Side-chain changes in a minibinder for a DarT domain-containing protein

The target is a DarT domain-containing protein from Mesorhizobium.

Target sequence: MILYHFTSLEMLERIKAEGLTKGEIPLTAYRTINAVWFTTDSDSSGHGLSDNEPLSREDIQKLKAAGLLSASAPDEGIRHIDKRAVRIKVVIPSTDRDLKRWVTWGRKHLERDWFDTLSEVGGGNQKARTWYVCFRTIQPAEFAAIDILRPHPAT

Starting binder sequence: MIVFKDFKEARKRFYDLLDEIFEEEVEEIKKNVKDPKEYKKQKKEAIRQMLKSRALFWDIVNELD

Here is the predicted structure of the unmutated complex.
Amino acid sequence: MILYHFTSLEMLERIKAEGLTKGEIPLTAYRTINAVWFTTDSDSSGHGLSDNEPLSREDIQKLKAAGLLSASAPDEGIRHIDKRAVRIKVVIPSTDRDLKRWVTWGRKHLERDWFDTLSEVGGGNQKARTWYVCFRTIQPAEFAAIDILRPHPAT
Amino acid sequence: MIVFKDFKEARKRFYDLLDEIFEEEVEEIKKNVKDPKEYKKQKKEAIRQMLKSRALFWDIVNELD
Repeated sequence: MILYHFTSLEMLERIKAEGLTKGEIPLTAYRTINAVWFTTDSDSSGHGLSDNEPLSREDIQKLKAAGLLSASAPDEGIRHIDKRAVRIKVVIPSTDRDLKRWVTWGRKHLERDWFDTLSEVGGGNQKARTWYVCFRTIQPAEFAAIDILRPHPAT
Repeated sequence: MIVFKDFKEARKRFYDLLDEIFEEEVEEIKKNVKDPKEYKKQKKEAIRQMLKSRALFWDIVNELD
């Protein structure tokens, strides 16, 4: 089946070298597992992906309070990573043991409120029906195409 | 710009803080809310806020594919 993964320019060289290896499914508080997210949708919009918009002053203050930003860091001008910059097309057999449809797998393995909320934050039920999670590394040799959708966000 | 010297340690600290805040909030909801529909609504909002904060961490650290 044809699947798409969206990521940043910053991650592209590591992905070309090592493949698609790093992603998260938060099952509950304190319990997260590694999986790579895919969609059948070739459009990057509506999947809860950041697009290099500026962080709000509130979010910057939250990061400072948590100790993840220096107290002396600017209160503006810090931007989200653009996860819509790169689209990686892969072809994976629909019978692959490590490829699971999100709405089928997620409803079995997450508490209902957690599954519903994760799907809603990520883009809602229509978009969530397009999502797949993969529990194995997708090697660079499995990439059918790599498209740069958004070159450098600031020049 | 955010500069992290130890990504694994930063992730652990931030996730532990988020999980602690979330569990304290859910416990408070359990104590104060008797209606099952209202409990579910408030719990889902707590989950949403935790997931938004978690996504914010990843946007800053740029570690996930």

All structures and effects on binding described here are computed predictions, not laboratory measurements.

The first step introduces p.Leu56Val into the binder's second helix. With this change in place, predicted binding is weaker than for the starting design. Leucine packs against target Asp59 and Leu63, and valine keeps these contacts while also touching target Leu55. Elsewhere, binder Arg11 loses its salt bridge to target Glu24. Valine is shorter and less suited to a helix, so it may seat the binder differently.

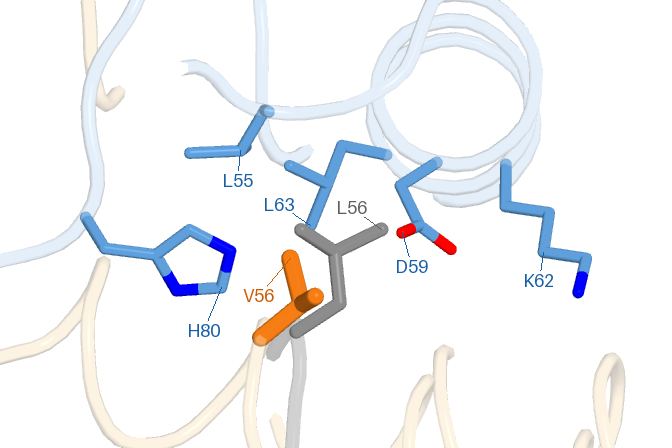
The p.Leu56Val change, with the old side chain in gray, the new in orange, and target Leu55, Asp59, Lys62, Leu63 and His80 in blue. The close-ups each come from a single predicted structure, whose polar contacts are dashed; the description keeps to bonds found in a majority of the models.

The next step combines p.Phe4Leu, p.Met50Ala, p.Glu63Ala and p.Asp65Ala. Against the target, this form is predicted to perform worse than the working design, which is still the starting sequence. Leu4 loses phenylalanine's packing on target Leu68, Ala50 only grazes target Trp114, and Ala63 trades a salt bridge with target Lys22 for contact with target Ile81. At the binder's C terminus, Ala65 gives up a whole network, including a salt bridge to target Arg14 and hydrogen bonds to target His5, Thr7, Thr21 and Lys22. That loss is a plausible cause, but the changes cannot be judged separately.

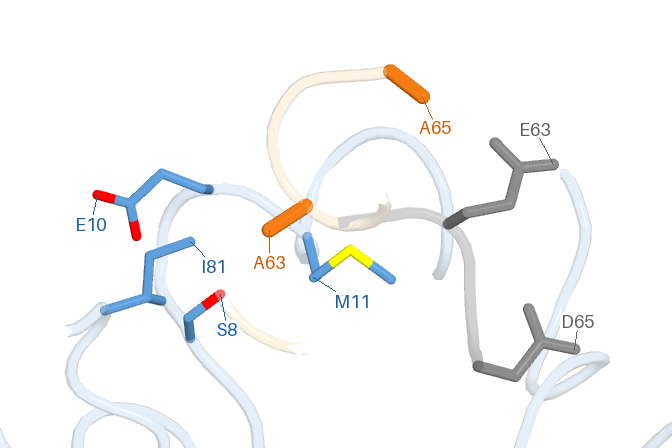
The p.Asp65Ala and p.Glu63Ala changes near target Ser8, Glu10, Met11 and Ile81, with the old binder laid onto the new pose.

What p.Ala10Leu does to predicted binding is leave it about where it was. In the binder's first helix, alanine scarcely reaches target Leu68, whereas leucine packs against it. The extra nonpolar contact brings no clear benefit, and the change is not kept.

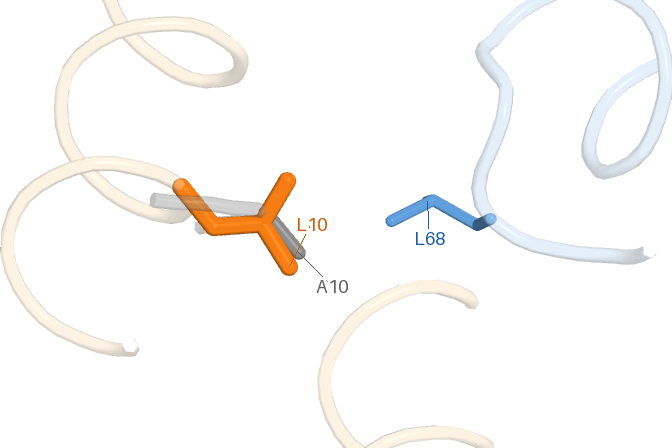
The p.Ala10Leu change beside target Leu68.

The following step evaluates p.Glu23Pro. This binder is predicted to bind more weakly than the working design. Glu23, in the first helix, rests on target Tyr30, but the proline variant cannot be placed reliably on the target. Proline lacks a backbone amide hydrogen and may distort the helix here.

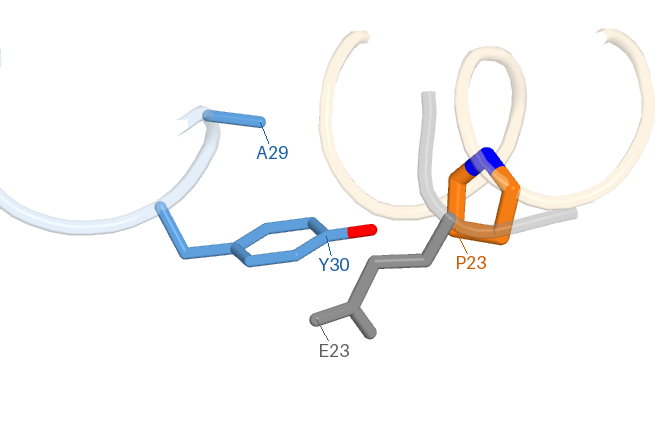
The p.Glu23Pro change with target Ala29 and Tyr30.

In brief, the prediction for p.Glu23Trp, p.Lys40Asn, p.Asp59Leu and p.Glu63Val together is far worse. The original binder residues supply packing on target Tyr30 (Glu23), salt bridges to target Asp113 (Lys40) and Lys22 (Glu63), and hydrogen bonds to target Ser50 and His80 (Asp59). The variant has no dependable bound arrangement to inspect. Removing so much polar pairing probably matters, though no single change can be blamed.

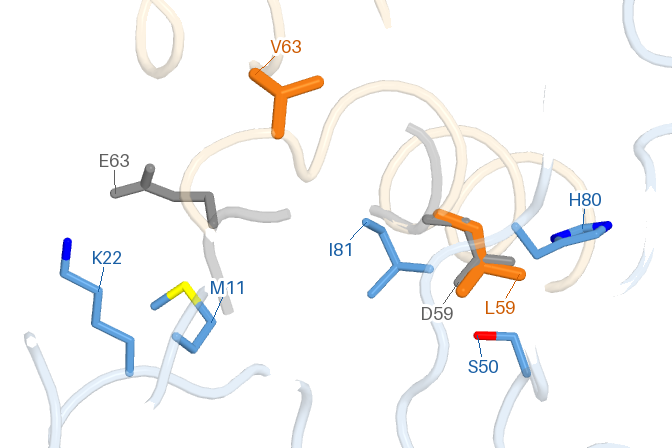
The p.Asp59Leu and p.Glu63Val changes near target Met11, Lys22, Ser50, His80 and Ile81, with the variant laid onto the earlier design's pose.

With p.Leu56Tyr in place, predicted binding is far weaker than for the working design. Where leucine fits against target Asp59 and Leu63, tyrosine leaves the binder's placement uncertain. Taken with the valine result, this suggests a site sensitive to shape, suiting neither a bulky ring nor a shorter branched chain.

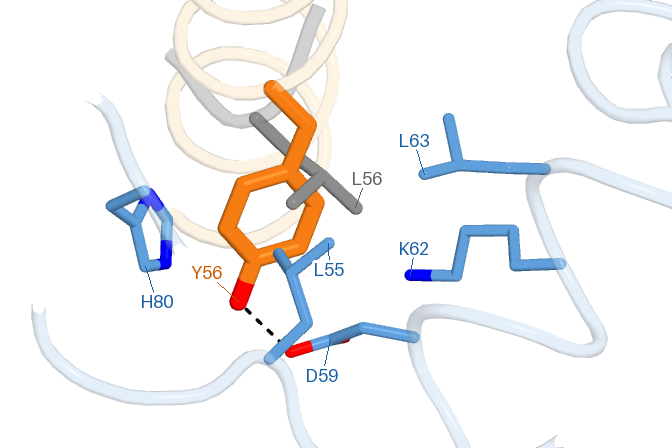
The p.Leu56Tyr change among target Leu55, Asp59, Lys62, Leu63 and His80.

Against the target, the p.Glu23Asn form is expected to perform worse than the working design. Asparagine does not maintain glutamate's contact with target Tyr30, and nearby binder Asp19 loses its packing on target Ala29. Asparagine's shorter reach and lower preference for helices could both contribute.

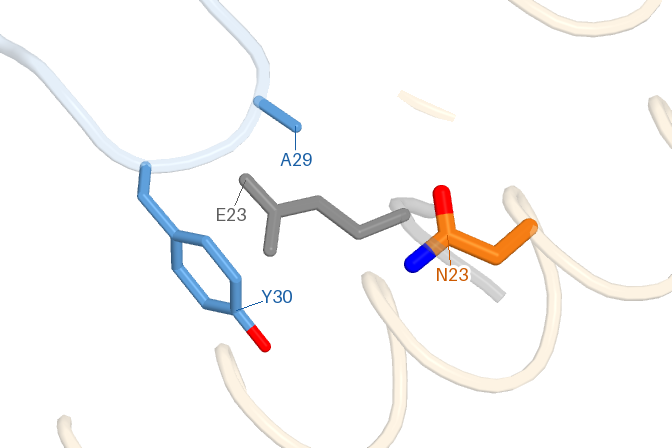
The p.Glu23Asn change with target Ala29 and Tyr30.

What p.Trp58Gln does to predicted binding is strengthen it. Tryptophan, late in the binder's second helix, both packs on and hydrogen-bonds to target Glu24. Glutamine keeps only the hydrogen bond, while neighboring binder Asp59 gains one to the backbone of target Ile81. A smaller, flexible donor may suit this charged spot better than a large ring. The variant becomes the working design.

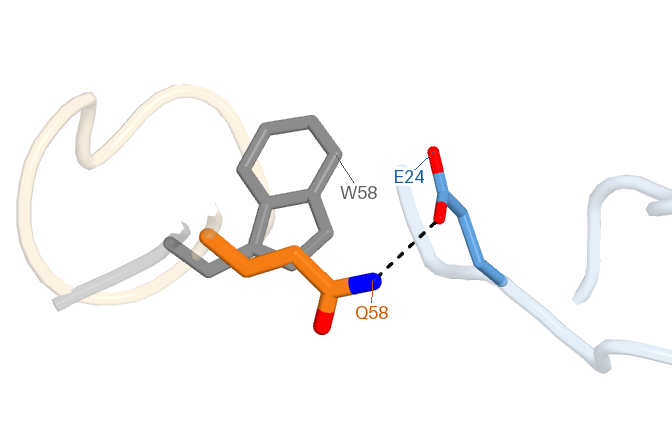
The p.Trp58Gln change beside target Glu24.

The next step evaluates p.Phe14Tyr, p.Lys40Arg, p.Met50Phe and p.Ala55Asp together. This binder is predicted to bind more strongly than the working design. In the first helix, Tyr14 packs on target Leu68 as well as Ala66, which the phenylalanine already touches. In the second, Arg40 retains the salt bridge to target Asp113 and adds one to Asp116, despite lying near the target's positively charged Arg112. Phe50 covers target Trp114, as methionine does, and extends to Ala29, while Asp55, replacing an alanine with no steady partner, just brushes target Val121. Broader packing and charge pairing could each help, but their shares are unknown. All four changes are carried forward.

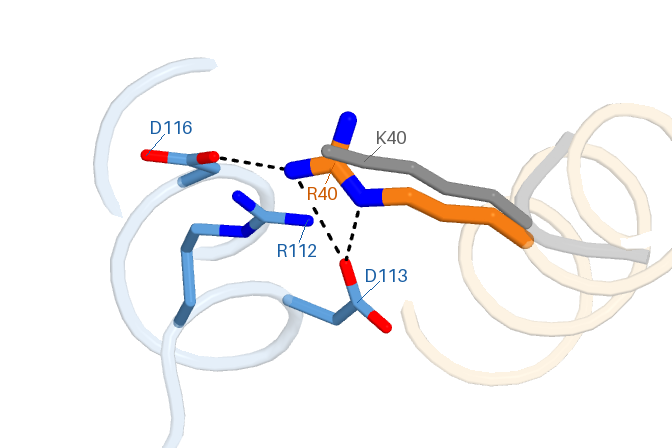
The p.Lys40Arg change with target Arg112, Asp113 and Asp116.

In a word, the prediction for the set p.Phe4His, p.Leu51Ile, p.Arg54Tyr and p.Phe57Met is worse. Binder His4 trades side-chain packing on target Leu68 for a backbone hydrogen bond to it and contact with Gly67, while binder Met57 still packs on that leucine. Ile51 keeps target Thr117 and Leu118 but exchanges Pro26 for Val121. Tyr54 hydrogen-bonds to target Glu24 and packs on Thr32, where arginine makes a salt bridge and a hydrogen bond, respectively. The lost charge pair is one possible cause among several.

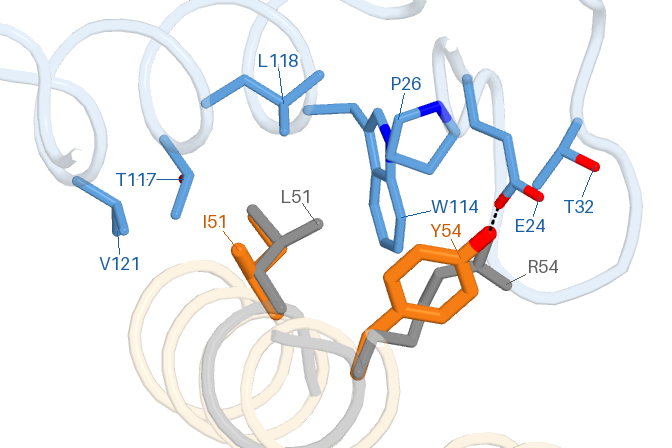
The p.Leu51Ile and p.Arg54Tyr changes with target Glu24, Pro26, Thr32, Trp114, Thr117, Leu118 and Val121.

With p.Ile2Leu, p.Tyr14Trp, p.Lys43Arg and p.Arg54Pro in place, predicted binding is weaker than for the working design. Binder Trp14 extends its packing to target Lys62 and Leu63, but binder Leu2 loosens the contact with target Leu69. Arg43 pairs with target Glu111 while losing Asp113. Pro54 abandons target Glu24 and Thr32 and may also disturb the second helix. Both sets that remove binder Arg54 fare worse, which hints at its value without isolating it.

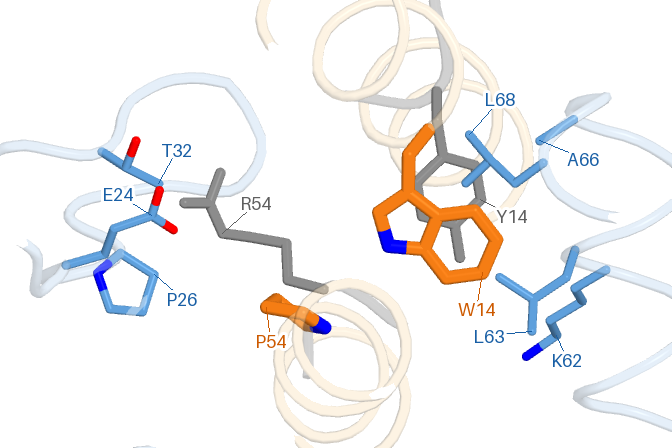
The p.Tyr14Trp and p.Arg54Pro changes with target Glu24, Pro26, Thr32, Lys62, Leu63, Ala66 and Leu68.

Against the target, the p.Lys52Phe form is predicted to perform worse than the working design. This lysine in the second helix has no lasting partner, whereas phenylalanine packs on target Asp59. Elsewhere, hydrogen bonds from the binder to target Ser8, Thr32 and Ile81 disappear, although other polar contacts form. A nonpolar ring is probably a poor neighbor for the carboxylate and may shift the helix.

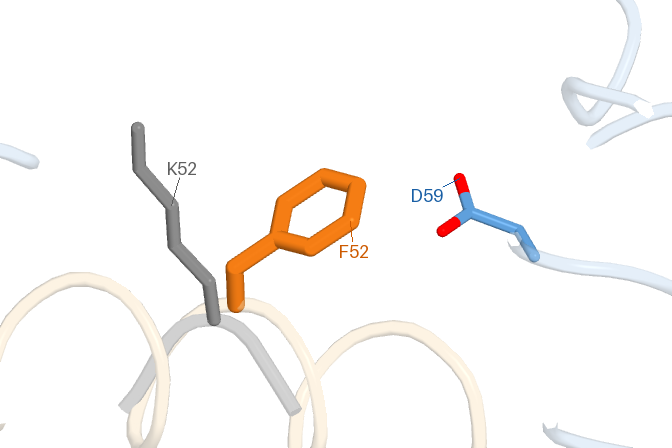
The p.Lys52Phe change beside target Asp59.

What p.Glu23Gln does to predicted binding is strengthen it, and this variant becomes the working design. Glutamine only grazes target Ala29 and Tyr30, whereas glutamate packs on Tyr30. Binder Arg54 gains contact with target Pro26, and binder Ile2 loses target Leu69. These contacts do not readily explain the gain. Unlike proline or asparagine, glutamine preserves glutamate's length and suitability for a helix, so shedding the charge while keeping those features may be what helps.

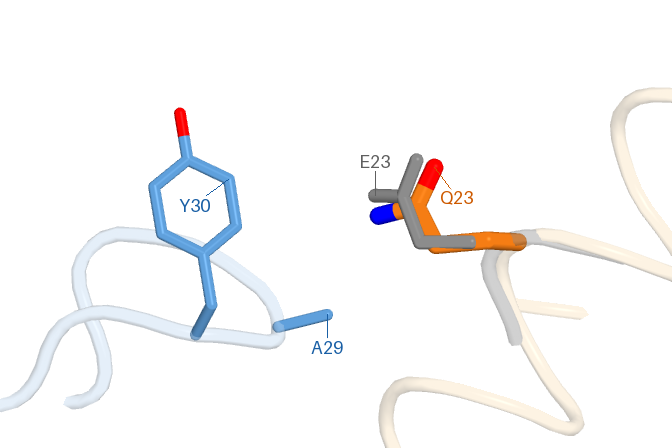
The p.Glu23Gln change with target Ala29 and Tyr30.

The following step evaluates p.Asp65Glu. This binder is predicted to bind more weakly than the working design. The terminal aspartate forms a salt bridge with target Arg14, packs on Ile15, Leu20 and Lys22, and hydrogen-bonds to the surrounding target residues. Glutamate makes only a salt bridge to target Lys22 and a hydrogen bond from its own backbone to Arg14. Adjacent binder Leu64 also loses target Glu24 and Lys83. Since the charge is unchanged, the site appears to require aspartate's compact geometry too.

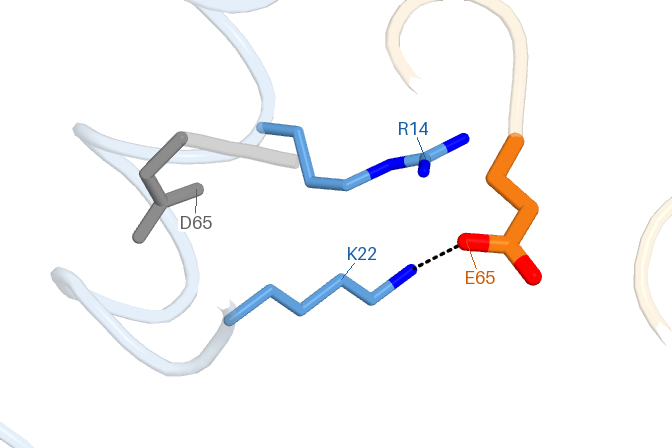
The p.Asp65Glu change near target Arg14 and Lys22, with the old binder laid onto the new pose.

In a word, the predicted effect of p.Gln49Asn is neutral. Neither amide makes a persistent target contact from this position in the second helix, which probably explains the indifference. The working design keeps glutamine.

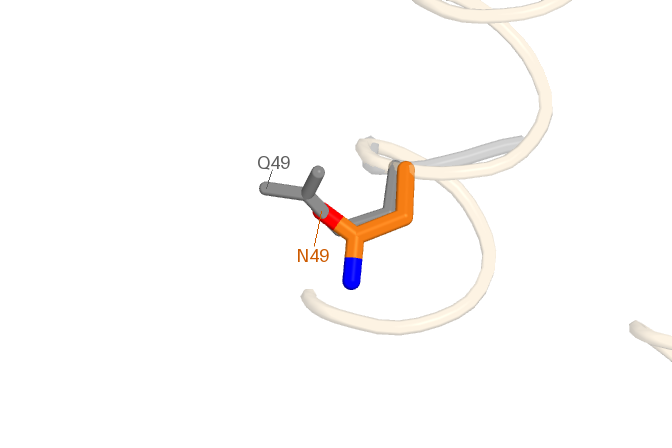
The p.Gln49Asn change, with no target residue close enough to be drawn.

With p.Leu56Val introduced into the present working design, predicted binding is far weaker. Leucine here packs on target Leu55, Asp59 and Leu63, and valine no longer reaches Leu63. Binder Arg54 and Asp59 also lose packing on target Pro26 and Ser50, respectively. Valine fares worse in both backgrounds, even when it retains target Leu63, so its effect on the seating of the helix may matter more than any one contact.

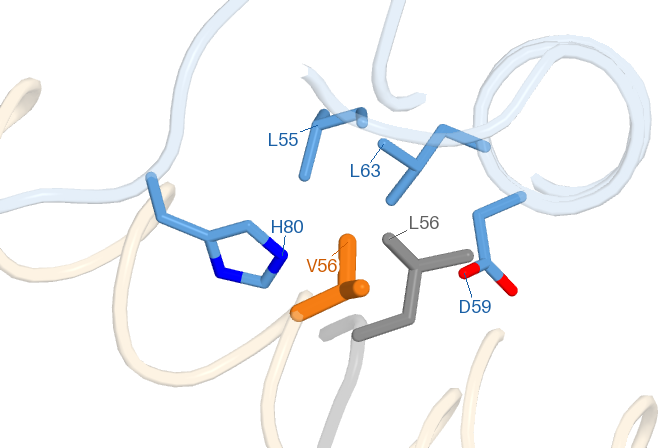
The p.Leu56Val change among target Leu55, Asp59, Leu63 and His80.

The best design overall carries p.Phe14Tyr, p.Glu23Gln, p.Lys40Arg, p.Met50Phe, p.Ala55Asp and p.Trp58Gln. It is predicted to bind far better than the starting design, with a confidently modelled interface.

Final binder sequence: MIVFKDFKEARKRYYDLLDEIFQEEVEEIKKNVKDPKEYRKQKKEAIRQFLKSRDLFQDIVNELD

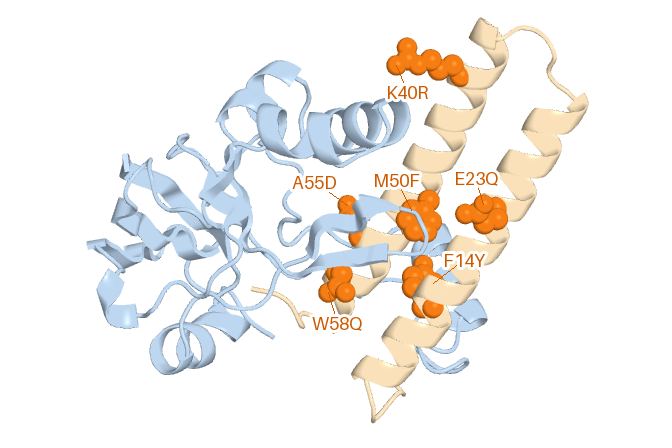
The whole final complex, with the target in pale blue, the binder in pale orange, and side chains that differ from the start as orange spheres.

The predictions favor a binder that pairs fitted nonpolar side chains with well-placed charges. Single changes give the clearest support to binder Leu56, against target Leu55, Asp59 and Leu63, and to terminal Asp65, beside target Arg14 and Lys22. They also favor glutamine at binder positions 23 and 58, although neither keeps a firm contact in the final model.

The remaining preferences rest on modelled contacts and combined changes. Aromatic residues at binder positions 4, 14 and 57 cover target Leu68, while binder Phe22, Ile47, Phe50 and Leu51 cover the surface around target Trp114 and Thr117. Basic residues at binder positions 40, 43, 44 and 48 meet the acidic stretch from target Glu111 to Glu120. Binder Arg11 and Arg54 pair with target Glu24, and binder Asp59 hydrogen-bonds to target Ser50 and His80.

Within the binder, the predictions argue against valine or tyrosine at 56, proline or asparagine at 23, phenylalanine at 52 and a longer acid at 65. They also suggest caution in removing Arg54 or several polar partners at once. An added contact is not in itself a predicted gain.